Side-chain replacements in a minibinder against an alpha/beta hydrolase

The starting design was an 80-residue minibinder that lay with its second and third helices against the target, an alpha/beta hydrolase fold-3 domain-containing protein. All structures and outcomes described here were computed, and none was measured in an experiment.

Target sequence: MTDSPSQELSRHPADDSIGRLAELIGGDPMSRIDADMKHVLDGLADMGARSLELLSPEAARRQPRAAEAISAILGRQGRTRPDDGIAVEDIVIPGAESELPARIYRPMGLLSRLNPVVLYFHGGGFVTGDLDSHDASARALARRTGAIVVSVGYRLAPEHRFPAAHEDAWAAWLWMTAGIKALAGDPKRLALAGEDAGANLAAHVALRARDARGAQPVHQLLIHPIAGNDLTTPSYGQTLRARPIGLPAMRWRFRQLLGDEAEAGDGRINLVAQQDWAGVAPATLILAEIDPLRSEGEALAEALEQAGVAVNCWTYEGVTQGFFGLGLVVTKALFAQSDAADALGKAFAPARHS

Starting binder sequence: MNKEKAEKLLEYYKEAIELLKELLEEYADDSEEFVIAIENALEEAEVSYKIIEKYPDDEEQADFAEKYLKSVMEFIEILE

Computed backbone of the complex, before any changes:
Amino acid sequence: MTDSPSQELSRHPADDSIGRLAELIGGDPMSRIDADMKHVLDGLADMGARSLELLSPEAARRQPRAAEAISAILGRQGRTRPDDGIAVEDIVIPGAESELPARIYRPMGLLSRLNPVVLYFHGGGFVTGDLDSHDASARALARRTGAIVVSVGYRLAPEHRFPAAHEDAWAAWLWMTAGIKALAGDPKRLALAGEDAGANLAAHVALRARDARGAQPVHQLLIHPIAGNDLTTPSYGQTLRARPIGLPAMRWRFRQLLGDEAEAGDGRINLVAQQDWAGVAPATLILAEIDPLRSEGEALAEALEQAGVAVNCWTYEGVTQGFFGLGLVVTKALFAQSDAADALGKAFAPARHS
Amino acid sequence: MNKEKAEKLLEYYKEAIELLKELLEEYADDSEEFVIAIENALEEAEVSYKIIEKYPDDEEQADFAEKYLKSVMEFIEILE
Repeated sequence: MTDSPSQELSRHPADDSIGRLAELIGGDPMSRIDADMKHVLDGLADMGARSLELLSPEAARRQPRAAEAISAILGRQGRTRPDDGIAVEDIVIPGAESELPARIYRPMGLLSRLNPVVLYFHGGGFVTGDLDSHDASARALARRTGAIVVSVGYRLAPEHRFPAAHEDAWAAWLWMTAGIKALAGDPKRLALAGEDAGANLAAHVALRARDARGAQPVHQLLIHPIAGNDLTTPSYGQTLRARPIGLPAMRWRFRQLLGDEAEAGDGRINLVAQQDWAGVAPATLILAEIDPLRSEGEALAEALEQAGVAVNCWTYEGVTQGFFGLGLVVTKALFAQSDAADALGKAFAPARHS
Repeated sequence: MNKEKAEKLLEYYKEAIELLKELLEEYADDSEEFVIAIENALEEAEVSYKIIEKYPDDEEQADFAEKYLKSVMEFIEILE
């Protein structure tokens, strides 16, 4: 069948050229990618993953996930996922305006009467992600630190625009700290953690906890945080078309998140512009080389250091946004998980006041 | 990056941006995917321009910007 005249007019000579050009634009940072990281990304593409900016939020949430790509890789190698000794319990917690799903990860062979606890916020740019999408990251933290990890299923944009997720993250902190004994948690060994959007939420909660003068985290683990509103940083220029996230995907995320463009200037979005970090919990930042967020992560680390906060800031070469949970197949993810767990373990070391 | 190289890159990016704006107007009623491709190229070129302005001495940024500019000019030439 031939197309209508209207459809023929939409088939410019550039249609094939756009496809080729799209494949080549921004390829320079992808040429520096580690082979194991590329293998995961290629697996997602083979499963039909598409660029976020071409999708509705609902379609983006149905995209193939890294866990599925890893399962395919392991299957071809004759491997299965190892038993990590983590017991998982799905629960419901109070959010700011509604109940939220949450997941408790317990490293059963490592538990005592009172345990360190990590409140964890998943990634997905405030628009995608859930308890399942970042299950591997939460498991790795529990296994490597011996902490109980609580992952929070906060409300997503655009159904619940800024600041819904921030309000839910704070509500989760209040719930966890008020009920810490019921979790077998030690109120003196609490930490925050998150990836991209979830790292933004973790930093927000750390700041808010300082201001409220209640329970305090001893550490914040910020994995490639969304920390700014400046889309013209060096890492954005180096990753314009990077997989899985480049400039168009980040703009797509902000368009879904913000009801008013002026909100990008709010200190809960633009963490780098915050002027008073003094007294917030010590931080560890885990950054990926091939990530538009790298420069704003570095800037956040500098802002924290200038305020007198103890900071680790490490950049892992050859990996992309979303790498942290990929430890079964990506070597740099294992290194990052080990380094993050060591930092958390030092923060959880017994205080002389116990 | 020396001053002459940064200034030349900025001139080329200004030209590319203006051409992309003209193409966006010309193709405004085309398929959504095609319009989005032009819009993305325009926004990416504008970001690259601002980065060159902010970091004129950064040779690594200049290398990225030059490679991107080349691919954008090919895209423009195909559409014209």

Along binder helix 2, F34 rested on target H12, A14 and I18, while E43 and E44 paired with target R251 and R241. Further on, binder V47, K50, I51 and K54 gathered around target T232. Helix 3 ran from a salt bridge between binder E60 and target R32 to a nonpolar contact between binder F75 and target I18 and L21.

The first variant, E44Q+F64H, altered the glutamate that paired with target R241 and touched L240 and L247, along with a phenylalanine lying on target Q238. It was strongly disfavored by the calculation, and the starting design remained the running best. No reliable pose emerged. Loss of the charge opposite the arginine was a plausible cause, although the more polar ring at position 64 may also have contributed.

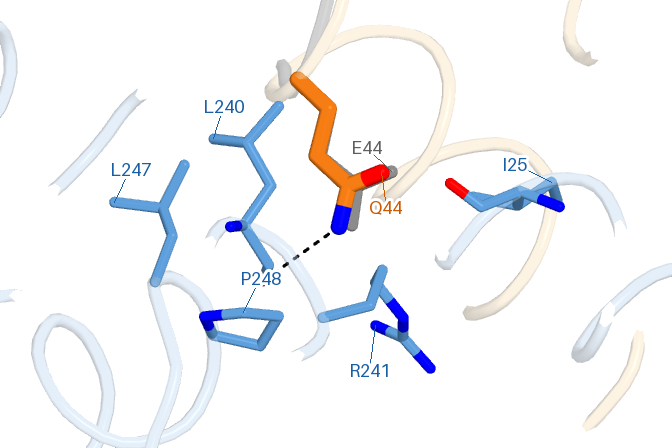
Binder replacement E44Q is shown with the old side chain gray, the new one orange, and target residues including L240, R241 and L247 blue. Here and below, any dashes link polar atoms that lie close in one sampled model; a bond that most other predictions lack is treated as absent in the text.

In S31P+A37I+E43D, the original loop serine had no consistent target contact, the alanine only grazed target I18, and the glutamate formed a salt bridge with target R251. Predicted affinity rose, and all three replacements were carried forward. Binder I37 now packed against target I18, D43 kept the salt bridge with a shorter side chain, and P31 made no lasting contact. Fuller nonpolar packing was a likely benefit, and proline may have stiffened the loop, but the contributions could not be separated.

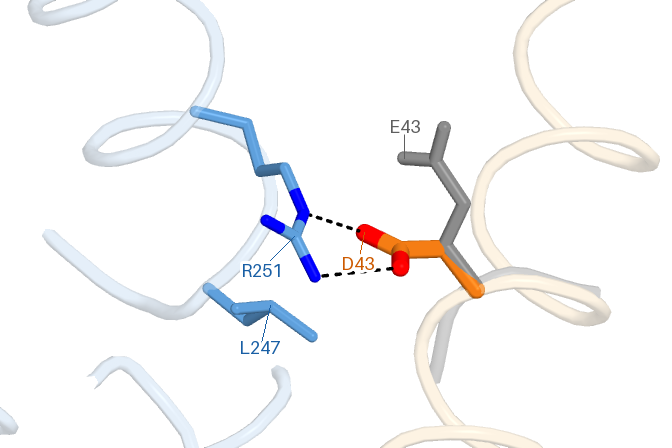
Binder replacement E43D is shown beside target L247 and R251.

N40Y+I51H exchanged an asparagine that lay on target P248 and an isoleucine that lay on target T232 and T233. The pair was expected to reduce affinity greatly relative to the running best and was dropped. The binder could not be placed with confidence. Tyrosine may have been too large for its site, or histidine a poor substitute for an aliphatic contact.

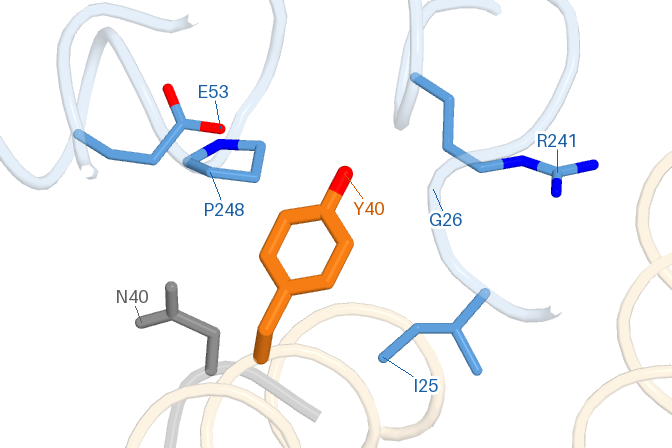
Binder replacement N40Y is shown among target residues including E53, R241 and P248.

The variant I51V+Y68R+L79N shortened the same isoleucine, replaced a tyrosine that touched target I25 and L240, and changed a leucine with no regular target partner. Predicted affinity fell sharply, leaving the running best as it was. Without a dependable pose, the cause remained uncertain. Arginine would have brought charge between two nonpolar residues, while valine offered less packing surface and asparagine generally suits helices less than leucine does.

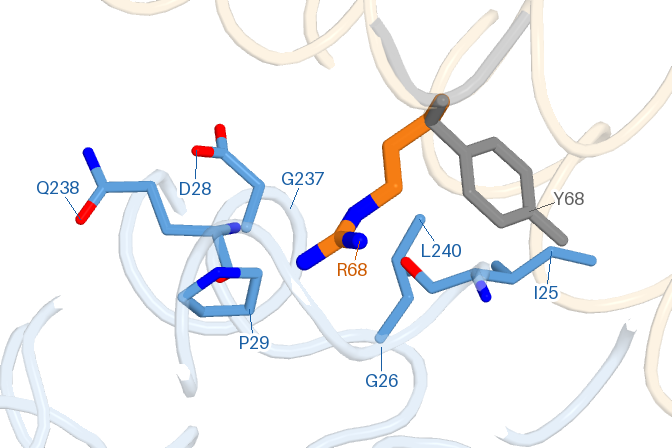
Binder replacement Y68R is laid onto the earlier design's pose, near target I25, G26 and L240.

E33F+E44D+Y68V changed two glutamates, paired respectively with target R50 and R241, and the tyrosine on target I25 and L240. The calculation heavily disfavored this combination, and it was not kept. Again no trustworthy pose was obtained. Phenylalanine could not have preserved a salt bridge, and the shorter aspartate and valine may have failed to reach their partners.

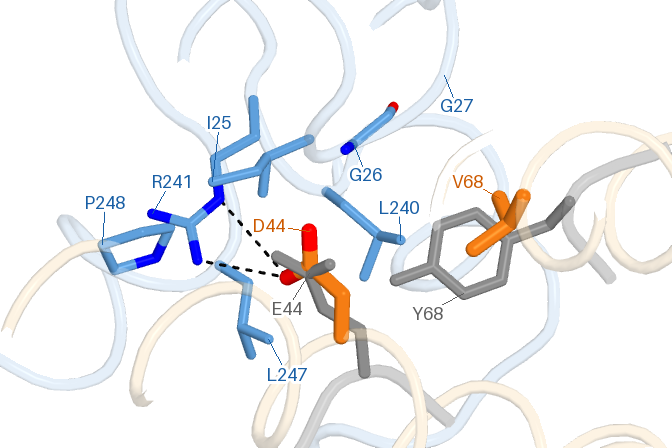
Binder replacements E44D and Y68V are shown with target I25, L240, R241 and L247.

Before the replacements A41D+Y55H+F75V, the alanine lightly brushed target R241, the tyrosine covered target P234, and the phenylalanine met target L21. A large fall in predicted affinity followed, so the running best stood. Binder D41 did form a salt bridge with target R241, and V75 still reached target L21. However, binder H55 held no stable contact, and K54 lost its hydrogen bond to the backbone of target T232. The added ion pair apparently did not offset the looser hold on this part of the target, or perhaps the cost of removing water from the aspartate.

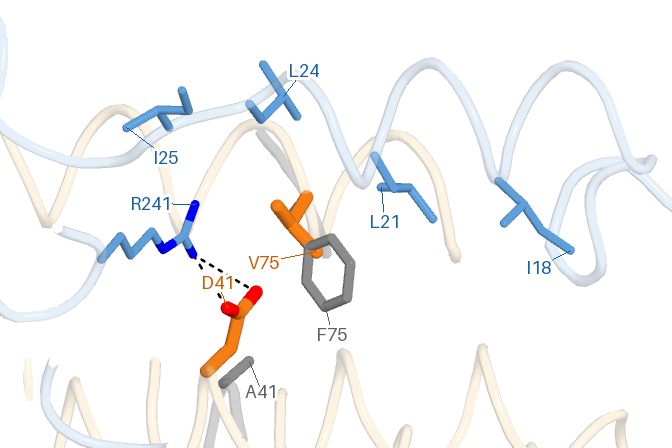
Binder replacements F75V and A41D are shown with target I18, L21, L24, I25 and R241.

F34L+K67H involved a phenylalanine on target A14 and I18 and a lysine that had no persistent contact at this stage. Predicted affinity was essentially unchanged, and neither replacement was adopted. Binder L34 only skimmed target L21, and H67 found no steady partner. The contacts did not explain why the lost packing cost so little.

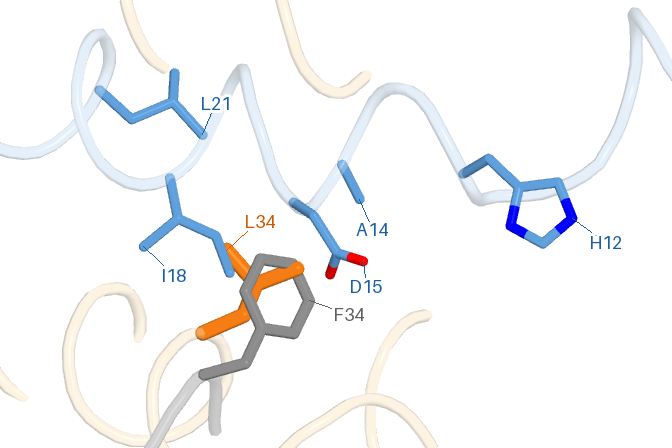
Binder replacement F34L is shown near target H12, A14, I18 and L21.

Y68H+E74K replaced the tyrosine on target I25 and L240 and a glutamate that scarcely reached target L21. This variant was favored by the calculation and became the running best. Binder H68 lay against target G26 and L240, and K74 against target L24. Elsewhere, binder E33 gained contact with target I18, and binder F34 with target L21. Histidine preserved a flat ring, unlike the arginine and valine tried earlier, and the methylene chain of lysine could suit a leucine neighbor. Either replacement might have produced the gain.

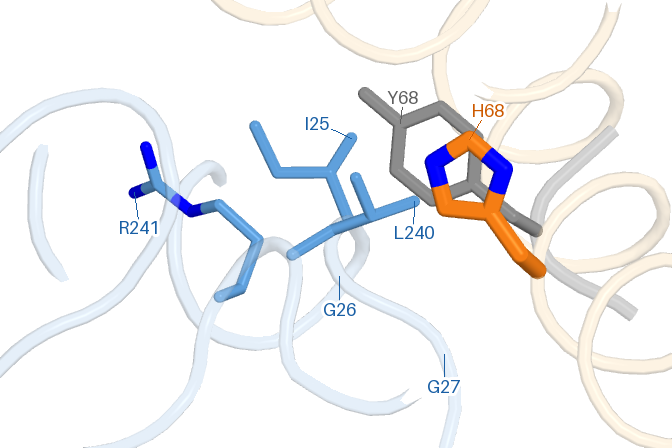
Binder replacement Y68H is shown beside target I25, G26 and L240.

In N40S+Q61L, the outgoing asparagine touched target P248, while the glutamine touched target P234 and Q238 and hydrogen-bonded to the P234 backbone. Together the replacements were expected to enhance affinity, and both were retained. Binder S40 stayed on target P248, and L61 gave up the hydrogen bond but spread across target P234, G237 and Q238. Binder I51 also reached target Y236, K67 paired with target D28, and S71 hydrogen-bonded to the backbone of target I25, although E44 lost its packing against target L240 and R241. The smaller residue at 40 and the nonpolar one at 61 may together have let the helices settle more favorably.

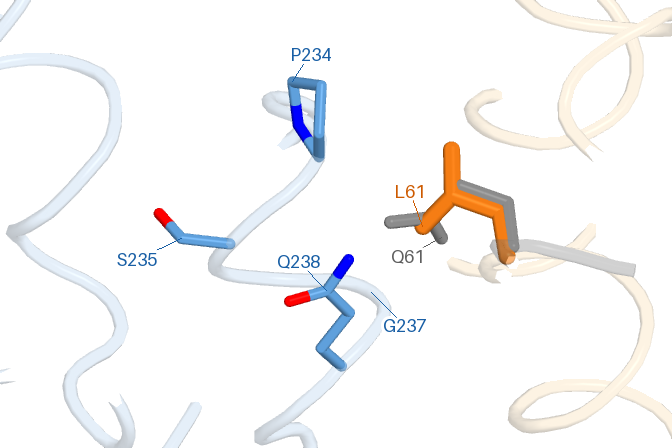
Binder replacement Q61L is shown against target P234, S235, G237 and Q238.

E33Q+L61F neutralized the glutamate that paired with target R50 and touched I18, and enlarged the leucine on target P234, G237 and Q238. Predicted affinity fell far below that of the running best, which was kept. Both new side chains preserved the local packing, but the salt bridge disappeared and the binder shifted. Despite some new contacts, binder I36, I37 and E44 parted from target L54, I18 and L247, respectively. The missing charge or the bulkier ring could have unseated helix 2.

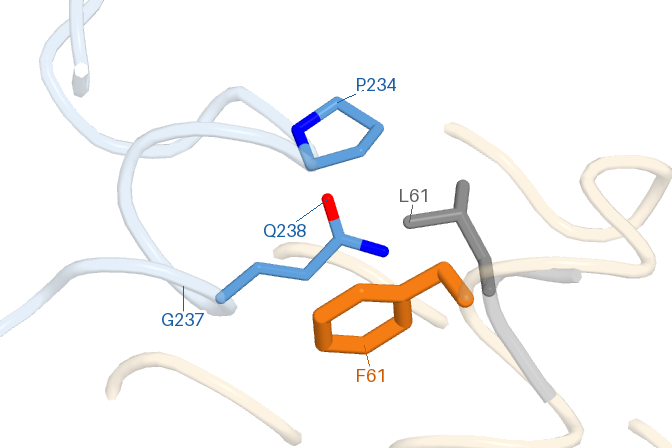
Binder replacement L61F is shown against target P234, G237 and Q238.

N2S+F34L combined a change at an asparagine lacking steady target contact with another at the phenylalanine, which now touched target I18 and L21. The calculation showed no clear preference, and the running best was unchanged. Binder L34 kept only target I18. Binder I78 picked up target L21 and E44 regained packing with target R241, while S71 lost a hydrogen bond to the backbone of target G27. Both variants containing F34L thus suggested that an aromatic ring was dispensable there.

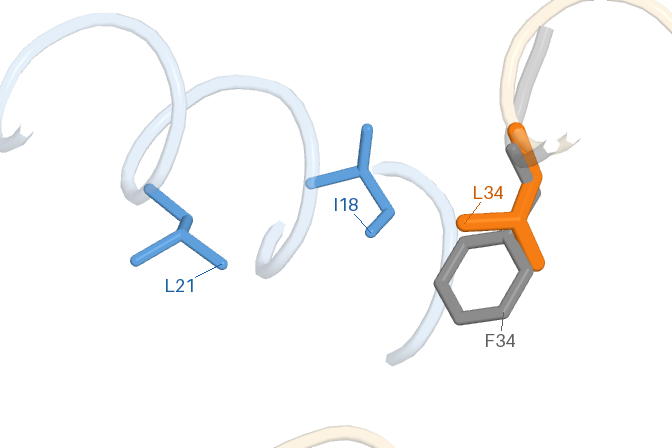
Binder replacement F34L is shown with target I18 and L21.

K50R+I51F+F75V altered a lysine on target T232, an isoleucine on target T232 and Y236, and a phenylalanine on target L21 and I25. It was strongly disfavored by the calculation and set aside. No pose was certain enough to interpret. Crowding at position 51 and reduced coverage at 75 were both possible. Every variant that changed either position had fared poorly, though always with other replacements present.

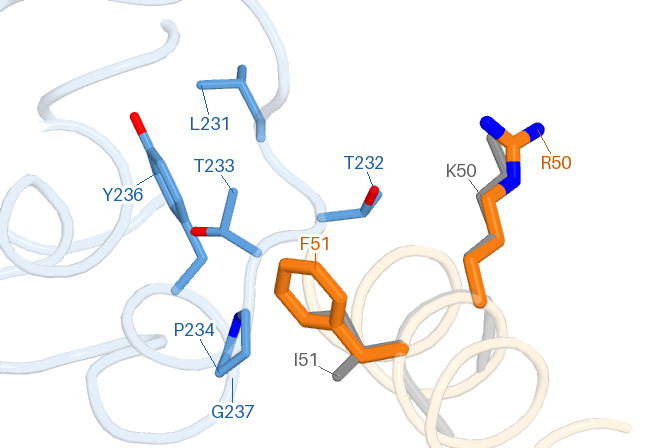
Binder replacements I51F and K50R are laid onto the earlier design's pose, near target T232, T233 and Y236.

With I37L+D43W+K50N, the residues replaced were an isoleucine on target I18 and A22, the aspartate paired with target R251, and the lysine on target T232. The set was expected to reduce affinity substantially and was not carried forward. Binder L37 touched target A22 and I25, W43 lay on target L247 and R251 without a salt bridge, and N50 stayed on target T232. Binder K67 and S71 lost their bonds to target D28 and G27, and binder E33 came close to the like-charged target D15. Poorer charge pairing probably outweighed any packing supplied by tryptophan.

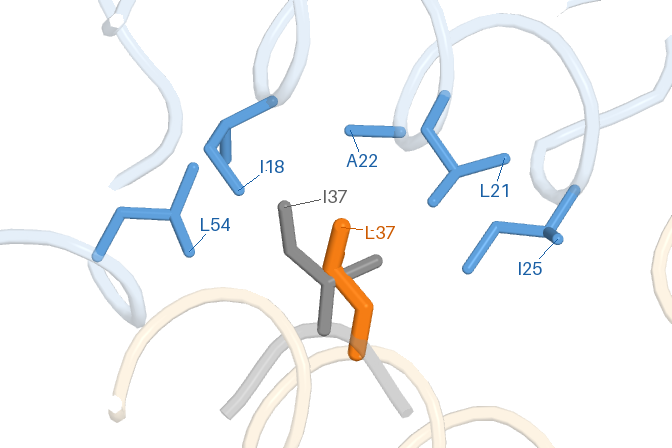
Binder replacement I37L is shown among target I18, L21, A22, I25 and L54.

I37E+F64Y put a charge in place of the isoleucine on target I18 and A22 and added a hydroxyl to the ring on target R32 and Q238. Predicted affinity fell steeply, and the running best held. Binder E37 kept both neighbors and paired with target R241, while Y64 retained only target Q238. Binder F34, I51 and L61 lost contact with target L21, Y236 and G237, respectively. A carboxylate in nonpolar surroundings may have cost more than its salt bridge returned, although the tyrosine could have shared responsibility.

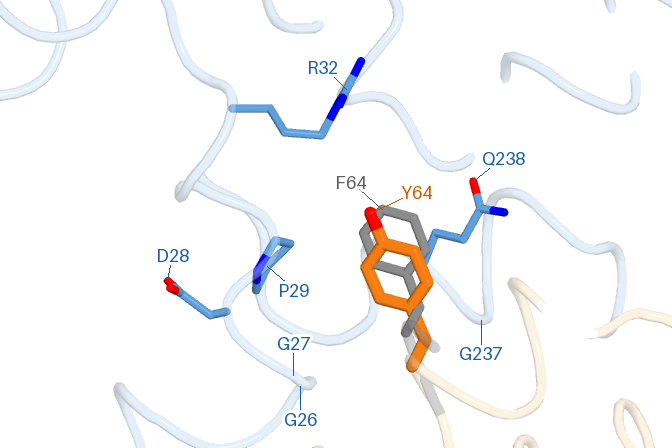
Binder replacement F64Y is shown near target D28, P29, R32 and Q238.

The best design overall carried S31P+A37I+N40S+E43D+Q61L+Y68H+E74K. The calculation favored it by a wide margin over the start, and its interface was predicted with confidence.

Final binder sequence: MNKEKAEKLLEYYKEAIELLKELLEEYADDPEEFVIIIESALDEAEVSYKIIEKYPDDEELADFAEKHLKSVMKFIEILE

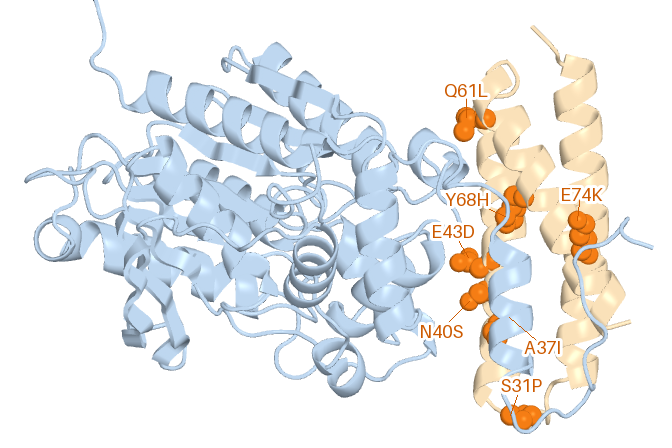
The whole final complex is shown with the target pale blue, the binder pale orange, and side chains that differ from the start as orange spheres.

Taken together, the predictions favored a binder that covered two patches with largely nonpolar side chains. The target helix bearing I18, L21, A22 and I25 was met by binder I37, F75 and either phenylalanine or leucine at 34, with K74 and I78 alongside on target L24. The target stretch from T232 to Q238 was met by binder I51, Y55, L61 and F64, with K54 supplying hydrogen bonds. The preferred design also had small residues at 40 and 41 and a compact ring at 68. Around these contacts, acidic binder residues at 33, 43, 44 and 60 faced target R50, R251, R241 and R32, and binder lysines at 54 and 67 faced target D230 and D28.

The predictions disfavored variants that removed the acids at binder positions 33, 43 or 44, introduced charge at 37, 41 or 68, placed rings at 40, 51 or 61, or shrank 75 to valine. Because replacements came in groups, these cautions applied most firmly to the combinations tried. An additional salt bridge did not raise predicted affinity when established packing was lost along with it.